Engineer: The target is a ubiquinol-cytochrome c chaperone domain-containing protein from Alphaproteobacteria.

Target sequence: MVLGLFRRRSREAGHKVYCEIVAQARQPAFYTDFLVPDTIDGRFDLIVVHAVLYFRRMRSEGPKIAEFTQEVFDLFFQDMDASLREMGVSDTRVPKKVKVMGEAFYGRADAYIPAIENADVNELAAALGRNLYPDNPEPVAQKRLALYTLAAAKKLADQPAGELTVGKLGWPAPEDFSNIQV

Starting minibinder: SMTLPEVLVKRLRELAKRLEDPDADFMLERIVHFAKLMGMSKKEFLEMAEKNNLLEKIDRKKIEKFFTKGQ

Modelled complex:
């Protein structure tokens, strides 16, 4: 009974964290001002940027929140399936596409995290450019998005874990970065 | 609450019971990628798995493959 109540509250908090990550990734400025293509792939890639920022931040909290962080991680995969079906991907193609998306997620994390750790705007802009602007390079927008991403990393780093485990994620406003002189 | 190694060992033990599942490789890939995302090295992961007698059933070469995938 007590364990069941604890897991229920943890699952609800994990879902709130997931929803806050997705909500931030859907901010219109990313598509209108940063010119990220408003496609299934572009929407996925923006969610991945924000998820990577969250999971990178949660590394520093050590063992006491590892189980919670695993639950949030699992929600991304559970909801990849649901999102693909809602967007019209056929039931027979969804499992393979979820696997490919998971692999893409980890490849993106491997590129973004070192660039964020080094505060390397140009390395990060190049990585974002390859993934979010695959067909049409946008060098100015890519650099602005990199500056946004570094600012988001800093904001999350400044928040206590107690906020981050209940879904109080203090993202920057993307509009503050859409006209920065680069 | 469980440490990161304890969380991973629990997931690997669950997987070891389901190795004939057609999704077993994808389940392993997710476990490895979460460990990697949380900053665990390949060496740390393999030492953890060996210490917990998981490498008898779970293929070391697949773990190594999933740690290098996406680089």
């Amino acid at each position: 009974m007590v364990l069941g109540l604890f897991r229920r509250r943890s699952r609800e908090a994990g879902h709130k964290v997931y929803c806050e990550i997705v909500a931030q990734a859907r901010q219109p400025a990313f598509y209108t001002d940063f010119l990220v293509p408003d496609t299934i792939d572009g929407r996925f890639d923006l969610i991945v940027v924000h998820a990577v920022l969250y999971f990178r931040r949660m590394r520093s909290e050590g063992p006491k929140i590892a189980e919670f962080t695993q639950e949030v991680f699992d929600l991304f995969f559970q909801d990849m399936d649901a999102s693909l079906r809602e967007m019209g991907v056929s039931d027979t193609r969804v499992p393979k596409k979820v696997k490919v998306m998971g692999e893409a997620f980890y490849g993106r994390a491997d590129a973004y995290i070192p660039a964020i750790e080094n505060a390397d705007v140009n390395e990060l802009a190049a990585a974002l450019g390859r993934n979010l602007y695959p067909d049409n390079p946008e060098p100015v927008a890519q650099k602005r998005l990199a500056l946004y991403t570094l600012a988001a990393a800093k904001k999350l780093a400044d928040q206590p874990a107690g906020e981050l485990t209940v879904g109080k994620l203090g993202w920057p406003a993307p509009e503050d970065f859409s006209n920065i002189q680069v | 609450s469980m440490t990161l190694p304890e969380v991973l060992v629990k997931r690997l033990r669950e997987l070891a019971k389901r190795l004939e599942d057609p999704d077993a490789d994808f389940m392993l890939e997710r476990i490895v990628h979460f460990a990697k995302l949380m900053g665990m090295s390949k060496k740390e992961f393999l030492e953890m798995a060996e210490k917990n007698n998981l490498l008898e059933k779970i293929d070391r070469k697949k773990i190594e493959k999933f740690f290098t995938k996406g680089q």

Analyst: The structures and binding effects discussed here may be plausible, but all are computed and none is measured.

Engineer: The first mutant is H33N, in the binder's second helix, where the histidine rests against the target's Y106. What happens?

Analyst: The replacement is computed to be about neutral. Asparagine also reaches target Y106, so this contact apparently does not need a ring. The starting design remains the reference, the best so far.

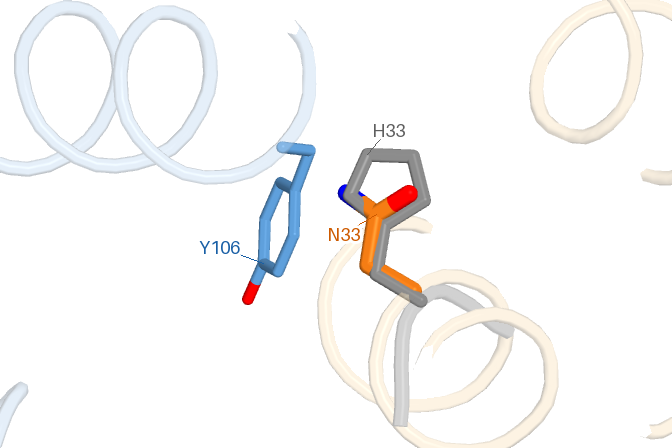
H33N beside target Y106, with the old side chain in gray, the new one in orange and target residues in blue. These views use one predicted model apiece and draw its polar contacts as dashes; a bond that most other predictions lack is treated as absent in the text.

Engineer: Binder E29, on the same helix, lies against target E103, putting two negative charges together. How does E29Y fare?

Analyst: It is computed to be unfavorable, so the reference stands. The tyrosine touches target K99, G102 and E103 and hydrogen bonds to the backbone of E103. Extra contacts and the removal of a like-charge pair do not explain the loss.

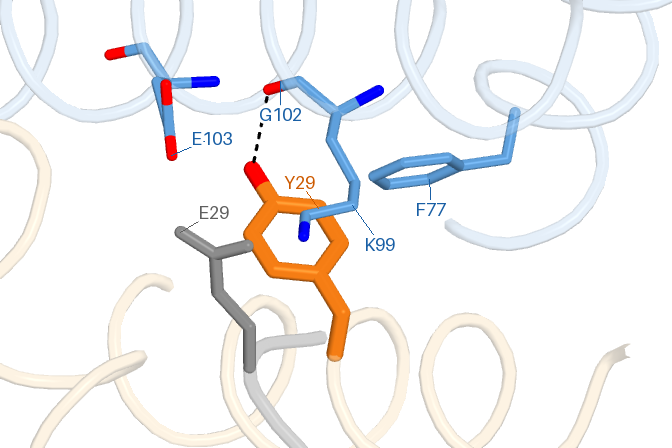
E29Y with target F77, K99, G102 and E103.

Engineer: What about V7Y with L37V? Binder V7, in the first helix, contacts target A66, E67 and Q70. Binder L37, in the second, sits against target F55, F73 and F105, with a backbone hydrogen bond to R59.

Analyst: The pair is computed to be strongly unfavorable and is dropped. No reliable bound arrangement emerges, so there are no new contacts to read. Tyrosine may crowd its site or valine may underfill its own, but this mutant cannot separate them.

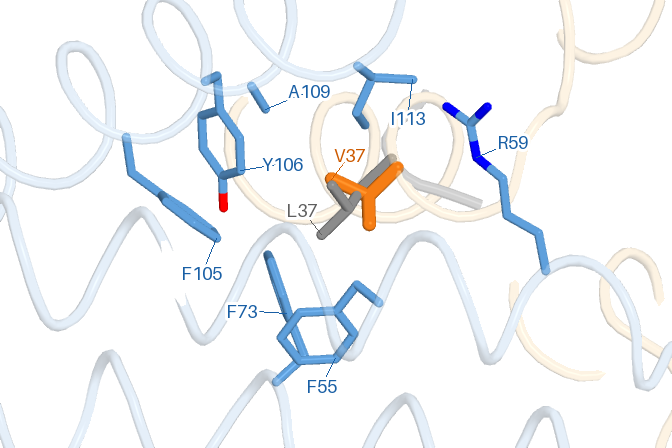
L37V overlaid on the reference pose, with target F55, R59, F73, F105, Y106, A109 and I113.

Engineer: Binder R11, in the first helix, lies along target Q70, hydrogen bonds to it and forms a salt bridge with target D74. What does R11I do?

Analyst: That one is computed to be very unfavorable, with no dependable placement of the binder, and the reference is unchanged. Isoleucine's side chain cannot hydrogen bond, which probably suits this polar patch poorly.

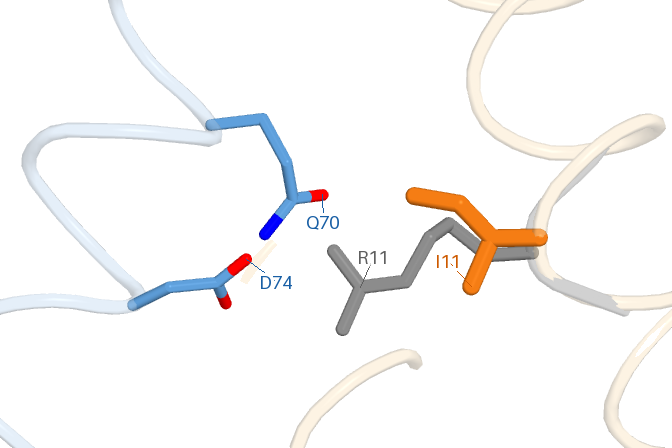
R11I overlaid on the reference pose, with target Q70 and D74.

Engineer: And L37V alone, changing the leucine that meets the target's three phenylalanines?

Analyst: By itself it is computed to be strongly unfavorable, again without a trustworthy pose, so binder L37 stays. Valine is shorter and branches next to the backbone, so it probably cannot reach into the aromatic cluster, and it is also less suited to a helix. This replacement could account for the earlier pair's loss, leaving V7Y unresolved.

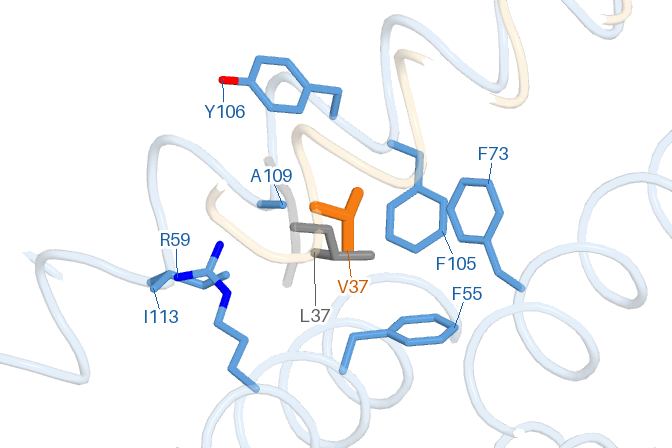
L37V with target F55, R59, F73, F105, Y106, A109 and I113.

Engineer: Binder R30, in the second helix, pairs with target D74 and leans on target F77. How does R30K compare?

Analyst: This replacement is computed to be favorable and gives us a new reference. Lysine keeps the positive charge and the contact with target F77, though the salt bridge is absent from this model. Its slimmer tip may fit more easily, but the contacts do not show why it gains.

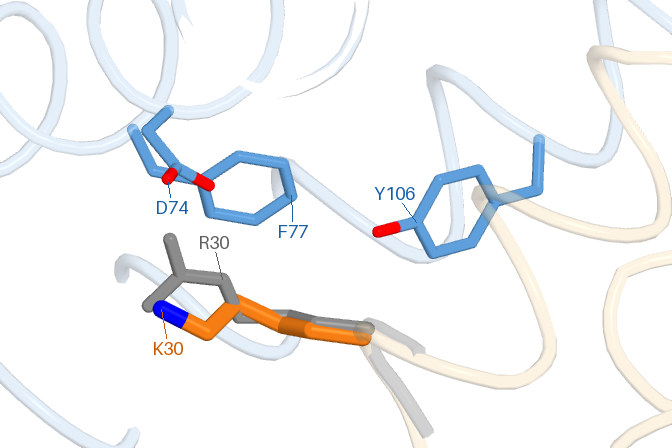
R30K with target D74, F77 and Y106.

Engineer: With K30 in place, what comes of V7L? The valine still meets target A66, E67 and Q70.

Analyst: A large change, computed to be unfavorable, so it is not kept. Leucine retains target A66 and Q70 but loses E67, as does binder M2. The longer side chain may shift the binder's N-terminal end in this setting.

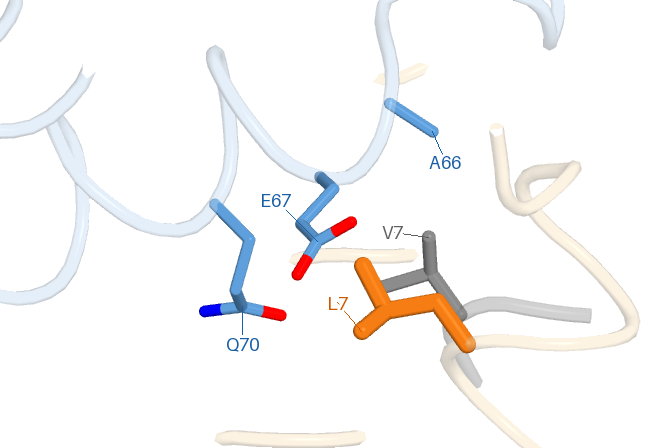
V7L with target A66, E67 and Q70.

Engineer: Suppose H33N comes with M38Q. Binder H33 touches target Y106, and binder M38, in the second helix, nestles against target M58 and T69.

Analyst: Together they are computed to be unfavorable, and the reference holds. Binder N33 keeps its contact, while Q38 trades the methionine's packing for a hydrogen bond to the backbone of target F55. H33N was neutral earlier, which casts suspicion on M38Q, but neither is isolated in this background.

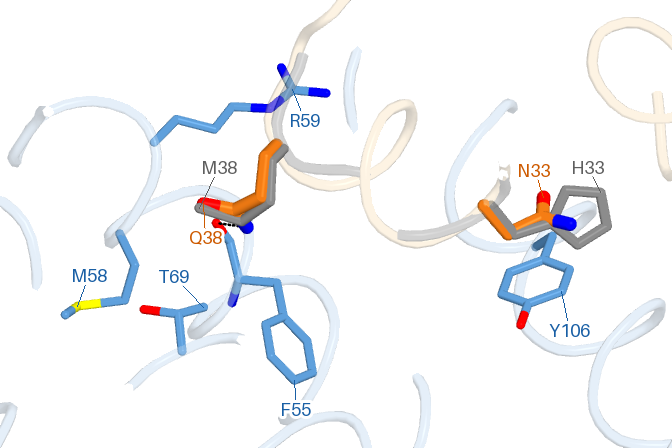
M38Q and H33N with target F55, M58, R59, T69 and Y106.

Engineer: In the reference, binder R11 contacts target Q70 and pairs with target D74. What about R11A?

Analyst: Alanine is computed to be highly unfavorable, leaving the binder's position uncertain, and is discarded. Both a bulky and a small nonpolar residue now fare badly, suggesting that this site needs a polar group with some reach.

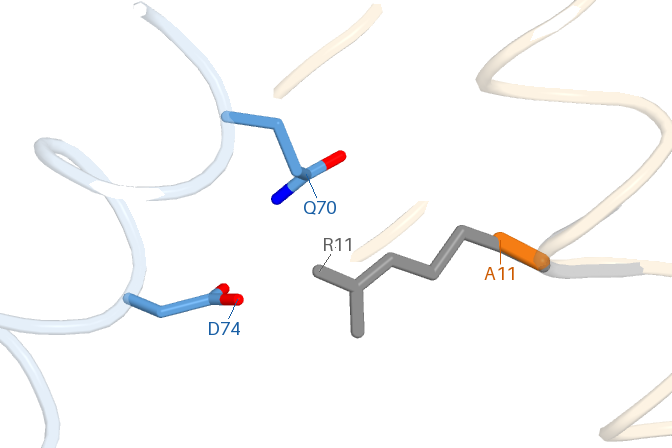
R11A overlaid on the reference pose, with target Q70 and D74.

Engineer: Take M38Q with G70Y. The methionine contacts target M58 and T69, and binder G70, in the C-terminal loop, makes a backbone-to-backbone hydrogen bond with target G107.

Analyst: This combination is computed to be favorable, and both replacements enter the reference. Binder Y70 spreads across target E103, Y106, G107 and D110, and Q38 again bonds to the backbone of target F55. Elsewhere, binder K30 gains contact with target F73 and a salt bridge to D74, while binder K69 stops packing against target E103. A glycine on the target's helix leaves room for a broad ring, so the tyrosine is a plausible contributor, though the credit belongs to the pair.

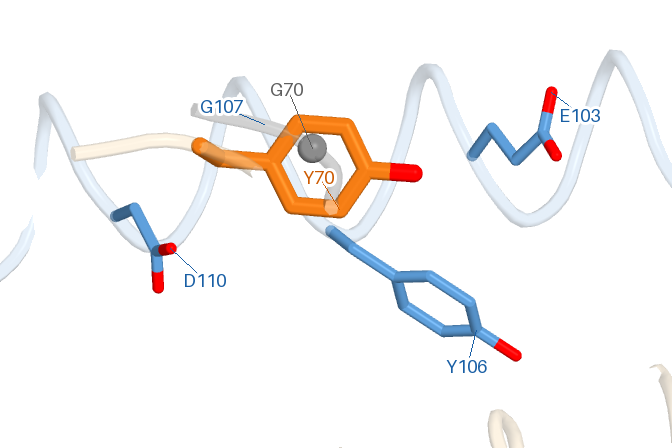
G70Y with target E103, Y106, G107 and D110.

Engineer: How does V7L behave on this reference, where the valine has the same three partners, target A66, E67 and Q70?

Analyst: Here it is computed to be favorable, and it is carried forward. Leucine touches only target Q70, and binder M2 gains a backbone hydrogen bond to target E67. The N-terminal end may settle differently once Q38 and Y70 are present. The same replacement was costly before, so its effect evidently depends on the rest of the binder.

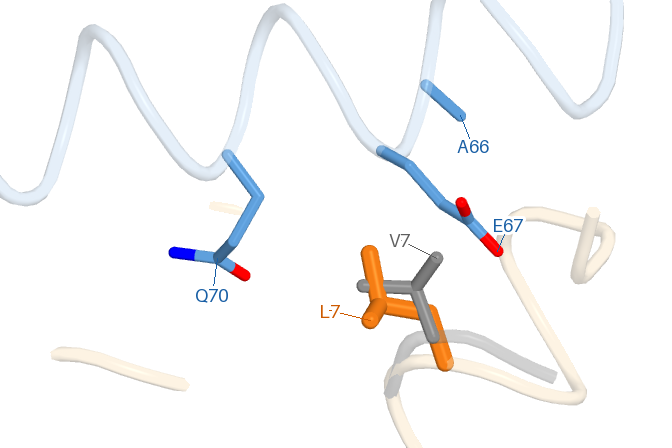
V7L alongside target A66, E67 and Q70.

Engineer: Binder E29 now rests on target Y106 and is still near the negative charge of target E103. What does E29Y give here?

Analyst: The mutant is computed to be sharply unfavorable, with no credible pose, so the glutamate stays. Tyrosine loses in both backgrounds, perhaps because its bulk disturbs how the second helix seats on the target.

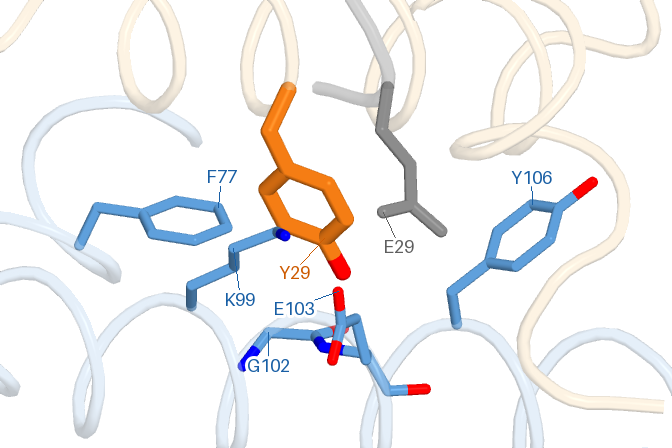
E29Y with target F77, K99, G102, E103 and Y106.

Engineer: Consider Q38H with Y70H. Binder Q38 bonds to the backbone of target F55, and binder Y70 covers target E103, Y106, G107 and D110.

Analyst: The two histidines are computed to be unfavorable by a wide margin, and neither is kept. Binder H38 hydrogen bonds to target T69 instead, H70 no longer reaches target D110, and binder S1 loses contact with target P63. The smaller ring at binder position 70 may cover too little surface, but either replacement could be responsible.

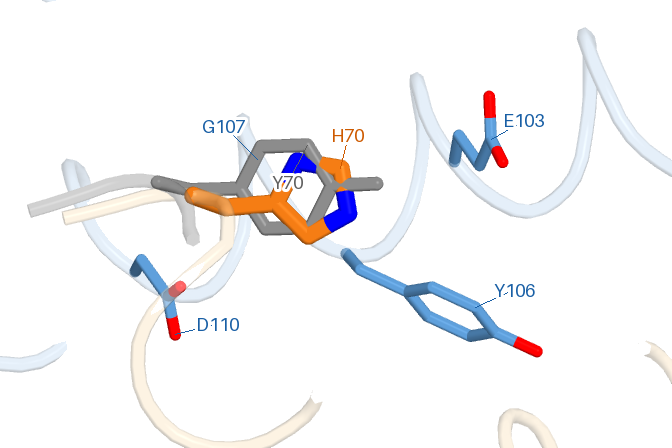
Y70H with target E103, Y106, G107 and D110.

Engineer: What about R11Q with H33N? The arginine packs against and hydrogen bonds to target Q70 and pairs with D74, while the histidine touches target Y106.

Analyst: The result is computed to be favorable, making this mutant the reference. Binder Q11 keeps a hydrogen bond to target Q70 without the salt bridge, and N33 stays on target Y106. Neither replacement can be credited alone. Still, glutamine is tolerated where isoleucine and alanine were not, which suggests that polarity matters more than charge. It may help that binder K30 now pairs with target D74.

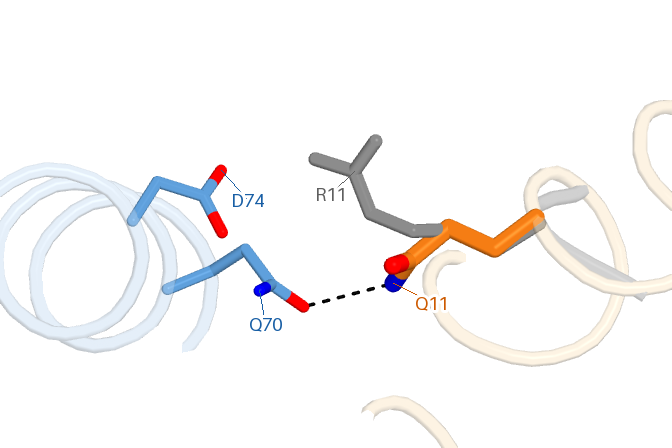
R11Q with target Q70 and D74.

Engineer: And Q38M, restoring methionine where the glutamine bonds to the backbone of target F55?

Analyst: It is computed to make little difference, so the reference keeps Q38. Methionine contacts target T69, and binder L4 picks up target A66. Packing and hydrogen bonding seem roughly interchangeable here, which points indirectly to Y70 as the source of the earlier joint gain.

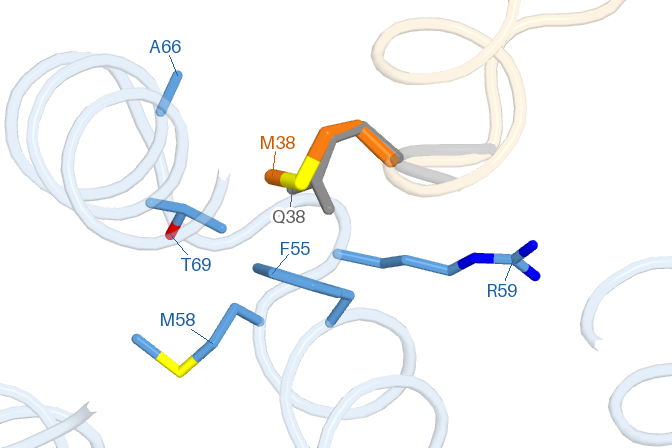
Q38M with target F55, M58, R59, A66 and T69.

Engineer: Which design comes out best overall?

Analyst: The one carrying V7L, R11Q, R30K, H33N, M38Q and G70Y. It is computed to be far more favorable than the start, with a confidently modelled interface.

Final sequence: SMTLPELLVKQLRELAKRLEDPDADFMLEKIVNFAKLQGMSKKEFLEMAEKNNLLEKIDRKKIEKFFTKYQ

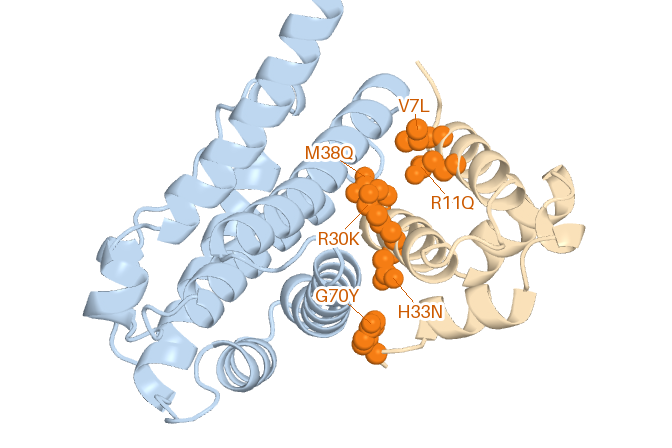
The whole final complex, with the target in pale blue, the binder in pale orange and side chains that differ from the start as orange spheres.

Engineer: So what does this target want from a binder?

Analyst: The predictions favor a second helix that lays hydrophobic side chains on the target's phenylalanines, with leucine at binder position 37 reaching F55, F73 and F105. Binder F26 and F34 extend that surface, though neither is varied here. They also favor lysine at binder 30, beside target F77 and D74, a polar residue such as glutamine at binder 11, facing target Q70, and probably tyrosine at binder 70, over target G107.

Other binder positions are more permissive: 33 takes histidine or asparagine, and 38 takes glutamine or methionine in the final background. Leucine at 7 is favored only with Q38 and Y70 present. The predictions argue against valine at 37, isoleucine or alanine at 11, tyrosine at 29, and histidines at 38 and 70 together.